# Shaping a minibinder for a Xenorhabdus antirestriction protein

The target is an antirestriction protein from Xenorhabdus, or possibly one domain of it. The binding site is a largely nonpolar surface of helices, strands and loops, with some polar side chains and exposed backbone.

Target sequence: MPNNEHIMLDSLALSAVFPDKTPLERLFLGFLLANTASTLCGDYQPEQWVSRQISESLTYLVPTRAETYSVYLPDTQLTVTLSADAFGLAVT

Starting binder, 64 residues in three helices: QSVSEKFKKLINEGKKYVDEEDLIARYEEIYKIMKKEGYSEEELRVHLLAAKHQFKLYKKLKNN

Predicted complex (target, then binder):
């Protein structure tokens, strides 16, 4: 089945991360996030992300399909393996 | 009617209200938290790559 979006982000999760943004702003920001995640992780598949609060002022999204995600760094030509938490924080 | 075409129209409308200062501030705050929490240099490089990619995409969409 063709993937119509890079990330299928839940509107509740987006509202938790961007509470002062309108639905259109959240859609735009979600698109940036989805494209970024898909570009950085070559075997990325659409999945549910959940919100997580790291401080009183910062909420980010964490992907739920896998425990780790791998990213290729072109400038070092190395692949980095991150936990789902670290990958979500880095991409958000 | 293509879902992609409907989505693109919504993206074009939404981009009007997102400032680059908002994005930069978020990238900087996340970087500081990752350093404070002891993330590796490689994990920090992933964040910088993500921020660079997301900012390039933002600028491309904003200028179209």
């Amino acid at each position: 089945m063709p993937n119509n979006e890079h990330i299928m982000l839940d509107s509740l999760a987006l509202s938790a991360v961007f509470p002062d943004k309108t639905p259109l702003e959240r859609l735009f920001l979600g698109f940036l996030l989805a494209n970024t995640a898909s570009t950085l992780c070559g075997d990325y598949q659409p999945e549910q992300w959940v919100s997580r609060q790291i401080s009183e002022s910062l909420t980010y999204l964490v992907p739920t399909r896998a425990e780790t995600y791998s990213v290729y760094l072109p400038d070092t030509q190395l692949t980095v393996t991150l936990s789902a938490d670290a990958f979500g924080l880095a991409v958000t | 009617q293509s879902v992609s075409e409907k989505f693109k129209k919504l993206i074009n409308e939404g981009k009007k209200y997102v400032d680059e200062e908002d994005l930069i501030a978020r990238y900087e705050e996340i970087y500081k938290i990752m350093k404070k929490e002891g993330y590796s240099e490689e994990e920090l490089r992933v964040h910088l790559l993500a921020a660079k990619h997301q900012f390039k995409l933002y600028k491309k969409l904003k200028n179209n």

All structures and binding effects here are model predictions, and none is an experimental finding. Each variant is made from and compared with the reference, the best design so far. Mutated positions always belong to the binder.

## Helix 2 and the flanking contacts

What happens with V to A at position 18 and R to A at position 26?

The pair is expected to hurt greatly. Loop residue V18 rests against target E25, F28 and L29, while R26 in helix 2 touches target F18 and hydrogen-bonds to the backbone of target T92. Alanines probably cannot fill these spaces, but the variant has no reliable placement to inspect.

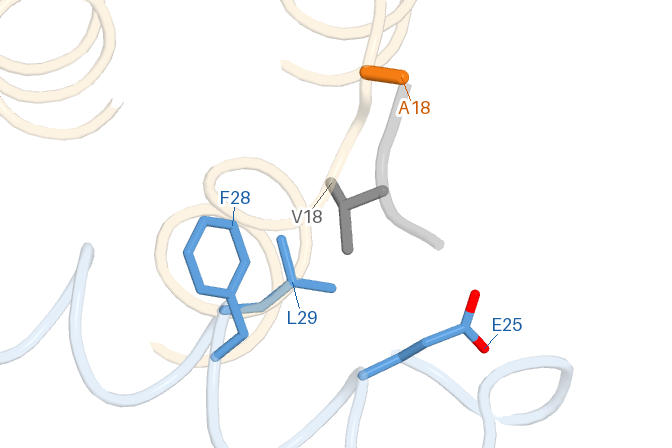
V to A at position 18, overlaid on the reference pose, with the old side chain gray, the new one orange and target E25, F28 and L29 blue. In every panel, a dashed line is a polar contact in that particular model; a bond that most other predictions lack is treated as absent in the text.

How does Y to E at position 17 fare with R to F at position 26?

This too should hurt badly, and no dependable complex emerges. Y17 in helix 1 lies against target E25, so glutamate might introduce repulsion. Phenylalanine cannot reproduce arginine's hydrogen bond.

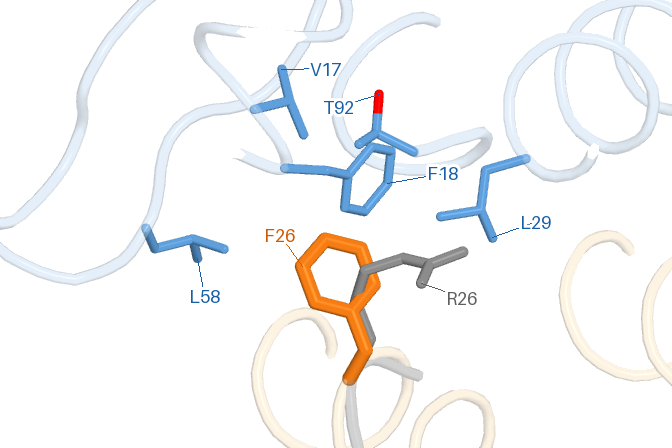
R to F at position 26, near target F18, L58 and T92.

What about R to L at position 26 with Q to S at position 54?

These are expected to hurt. Leucine only grazes target F18 and T92. In helix 3, Q54 touches target L32 and bonds to the backbone of target V91, whereas the shorter serine loses that bond and most of the packing.

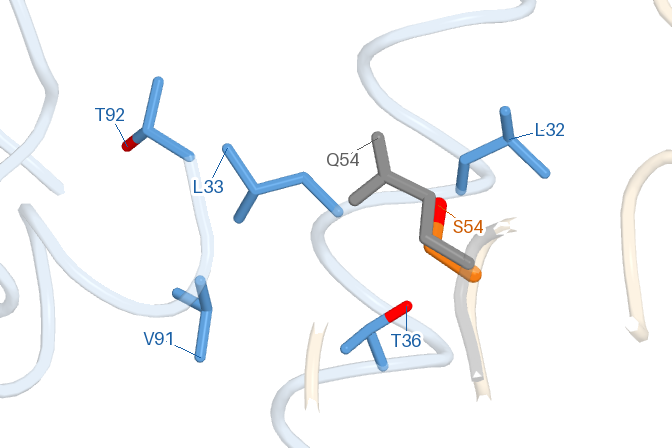
Q to S at position 54, near target L32, T36 and V91.

Suppose R to L at position 26 comes with E to K at position 29 instead?

Little change is expected, and the starting design remains the reference. Leucine keeps contact with target F18 but loses the bond to T92. In helix 2, glutamate's bond to target S57 gives way to a lysine bond to that residue's backbone, plus packing against target S57 and L58. Arginine thus seems dispensable, which casts suspicion on the previous variant's serine.

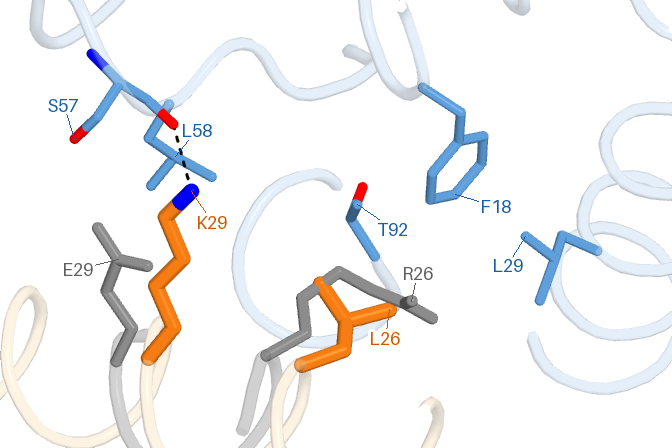
R to L at position 26 and E to K at position 29, near target F18, S57 and L58.

What follows from K to M at position 15 and L to Q at position 57?

Predicted binding is about the same, and neither is kept. Methionine in helix 1 meets target F28 as lysine does. In helix 3, glutamine only brushes target L32 and N35, where leucine packs closely, suggesting some tolerance here.

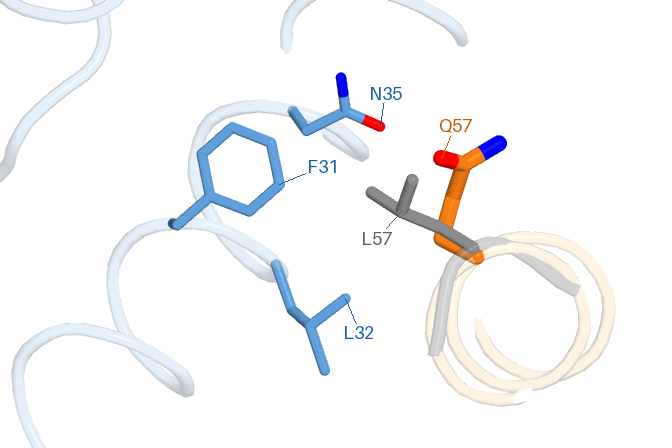
L to Q at position 57, near target F31, L32 and N35.

## The target backbone near A90 and the surrounding surface

What is the effect of R to Q at position 26 with H to K at position 47?

The pair is expected to help and enters the reference. Glutamine retains contact with target F18 without the T92 bond. Lysine in helix 3, like histidine, touches target A90 and bonds to its backbone, while binder I30 and V46 gain packing. A flexible, charged donor may suit backbone oxygens better, although neither mutation is tested alone.

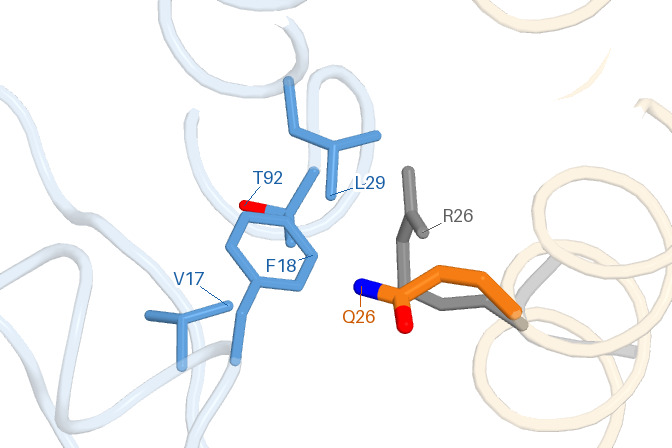
R to Q at position 26, near target V17, F18 and T92.

How do E to M at position 13 and K to W at position 47 compare?

They are expected to hurt severely, leaving the binder's placement uncertain. E13 in helix 1 initially touches target L24. Tryptophan may be too bulky to replace lysine beside target A90, but methionine could share the blame.

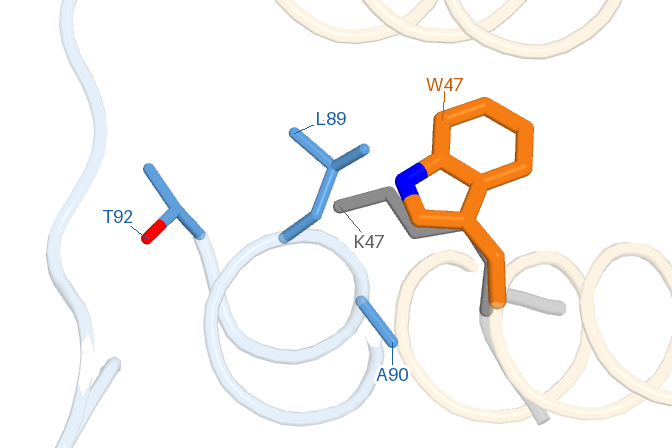
K to W at position 47, near target L89, A90 and T92.

What comes of E to D at position 20 and E to A at position 42?

Together they should help, and both are carried forward. In the binder's first loop, glutamate has no stable partner, whereas aspartate forms a salt bridge with target K21. Alanine in helix 3 still touches target V80 and removes a charge beside that nonpolar residue. Either change might outweigh the packing lost from helix 1.

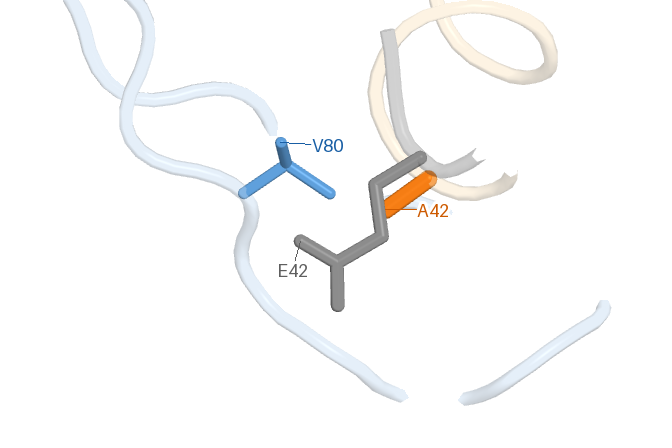
E to A at position 42, beside target V80.

What happens with E to F at position 29 and K to S at position 47?

The variant is expected to hurt substantially. Phenylalanine keeps glutamate's current contact with target L58 and adds S57. Lysine in this reference bonds to the backbone of both target L89 and A90, while serine merely touches A90. Losing those bonds is a plausible cause.

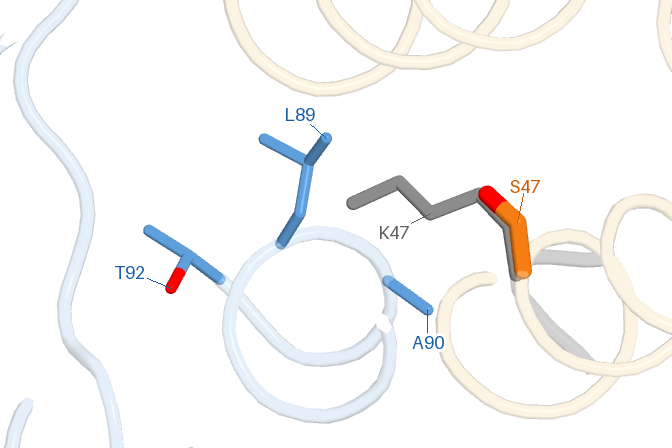
K to S at position 47, near target L89 and A90.

And M to E at position 34 with H to Q at position 53?

These should hurt greatly, and no trustworthy pose results. M34 in helix 2 sits against target L89, a poor neighbor for a charge. H53 in helix 3 bonds to target N35 and rests against T36 and T39, a fit glutamine may not reproduce.

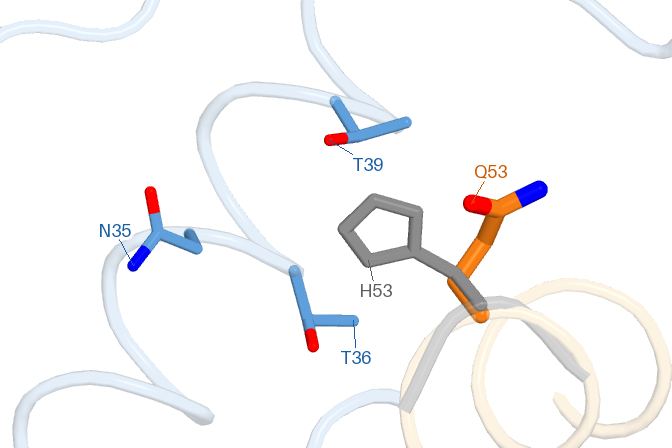
H to Q at position 53, near target N35, T36 and T39.

How does A to I at position 42 combine with K to P at position 47?

The combination is expected to hurt sharply. Isoleucine touches target V80 just as alanine does. Proline stays against target A90 but cannot donate lysine's hydrogen bonds, and it may strain helix 3.

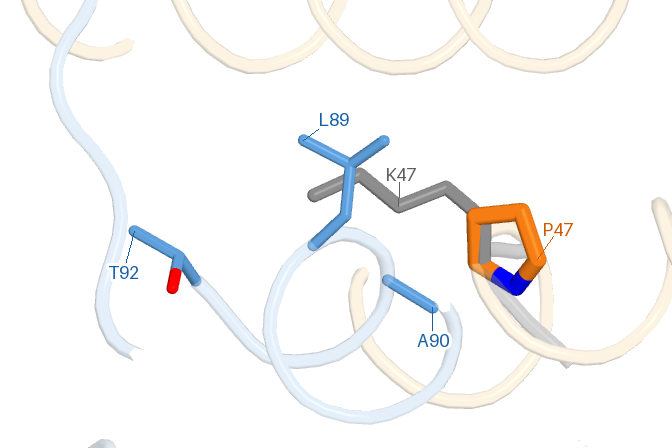
K to P at position 47, near target L89 and A90.

What about D to H at position 20 and Y to Q at position 27?

This pair is predicted to hurt. Glutamine in helix 2 bonds to the backbone of target T92, which tyrosine hardly reaches, but histidine gives up the salt bridge with target K21. A new hydrogen bond does not guarantee a net gain.

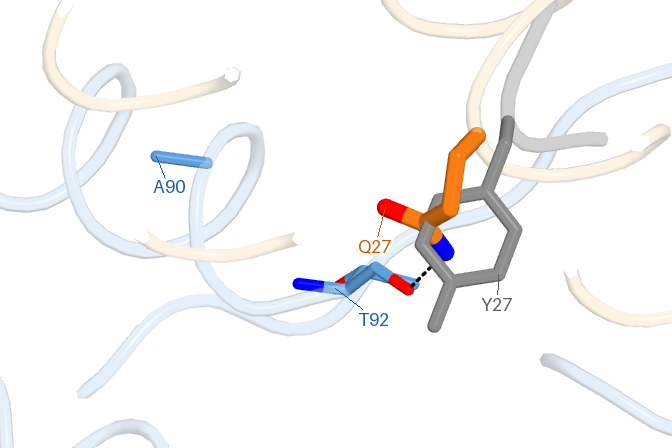
Y to Q at position 27, near target A90 and T92.

## Along helices 2 and 3

What results from A to Q at position 50 and L to F at position 61?

These helix 3 mutations are expected to hurt. Where alanine makes only glancing contacts, glutamine packs against target T36, A90 and V91 and bonds to the V91 backbone. Phenylalanine keeps leucine's partners, target F28 and F31. Binder K47 loses its bond to target L89, perhaps because of crowding.

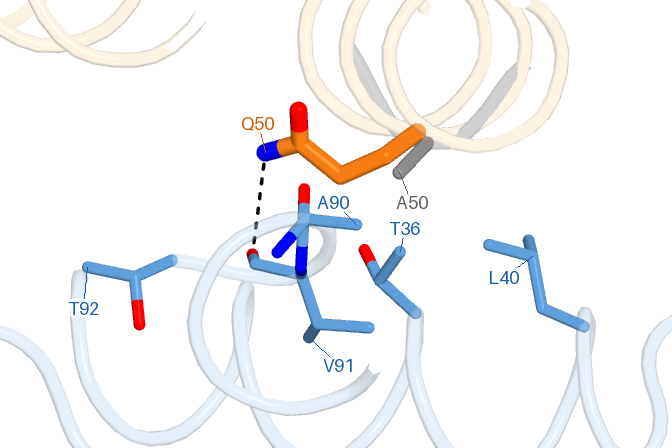
A to Q at position 50, near target T36, A90 and V91.

What if D to E at position 20 accompanies K to H at position 47?

Restoring these starting residues is expected to hurt a great deal. Glutamate loses the salt bridge with target K21, and histidine bonds to target A90 but no longer to L89. This supports the value of at least one of binder D20 and K47.

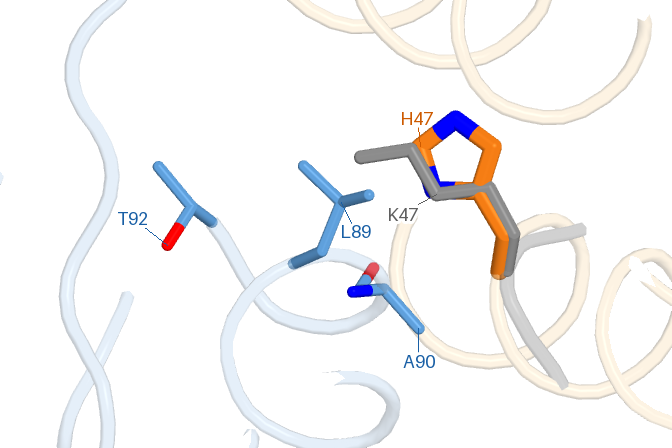
K to H at position 47, near target L89 and A90.

How do V to G at position 46 and H to K at position 53 fare?

They should hurt severely. Valine nestles among target V71, L73, V80 and L82, and histidine engages target N35, T36 and T39. Neither replacement holds a lasting contact, and the binder shifts. Glycine removes the nonpolar side chain and may also loosen the helix.

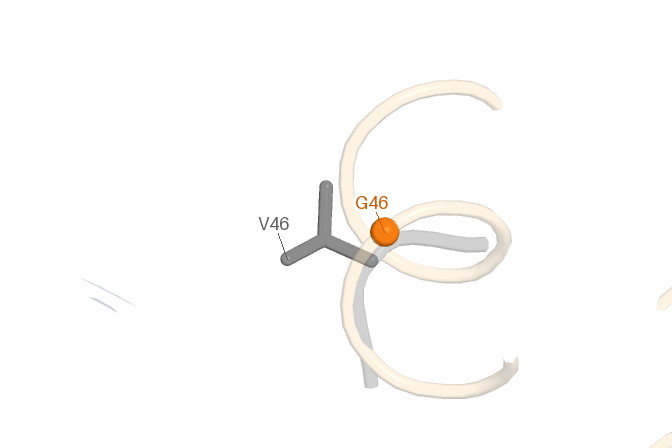
V to G at position 46, with the reference binder overlaid on the variant's pose.

What is the effect of E to R at position 29 with L to I at position 57?

This variant is expected to help and becomes the reference. Arginine trades glutamate's contact with target L58 for packing and a backbone bond at target S57. Isoleucine keeps target L32 but loses F31 and N35. The new bond may explain the gain, though lysine makes a similar one in an earlier, neutral pair.

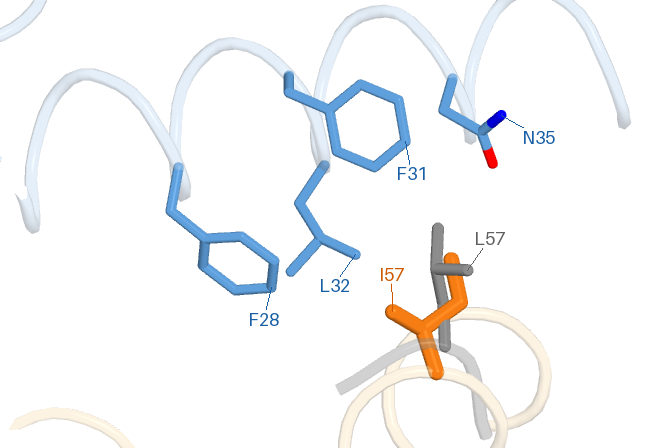
L to I at position 57, near target F31, L32 and N35.

What happens with Q to K at position 26 and K to Y at position 47?

They are expected to hurt greatly. The new lysine packs against target F18 and L58, where glutamine has only faint contacts. Tyrosine touches target A90 but loses both backbone bonds, again suggesting that position 47 is demanding.

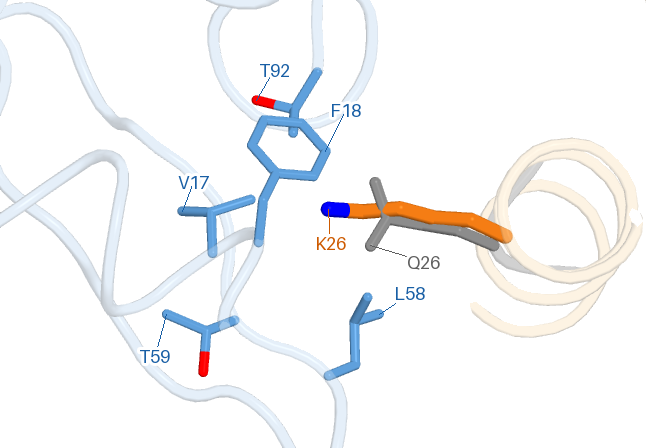
Q to K at position 26, near target F18, L58 and T92.

## The whole interface

The best design carries E to D at position 20, R to Q at 26, E to R at 29, E to A at 42, H to K at 47 and L to I at 57. Together these are expected to help greatly relative to the start, and the interface is confidently predicted.

Final sequence: QSVSEKFKKLINEGKKYVDDEDLIAQYERIYKIMKKEGYSEAELRVKLLAAKHQFKIYKKLKNN

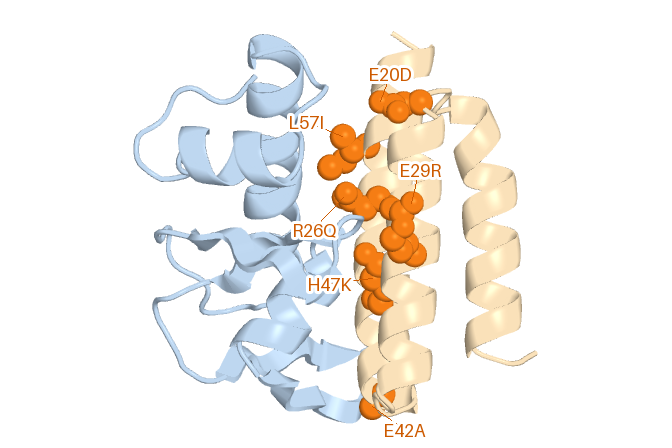
The final complex, with the target pale blue, the binder pale orange and side chains that differ from the start as orange spheres.

The predictions favor a nonpolar core: binder I30, I33 and M34 against target I54, L58 and L89, and binder V46 and L49 around target L73. Binder I57, Y58 and L61 extend this packing over target F28 and L32.

Around that core, they favor hydrogen-bond donors that reach the target's backbone: K47 to target L89 and A90, Q54 to target V91 and R29 to target S57. Binder H53 pairs with target N35, and binder D20 with target K21. Position 26 need not be arginine, and alanine suffices at 42.

The predictions argue against replacing K47, removing the charge at 20, adding one at 34, shrinking 46 or 54, enlarging 50 or exchanging H53. Because the mutations come in pairs, each of these preferences is an inference, best supported at position 47.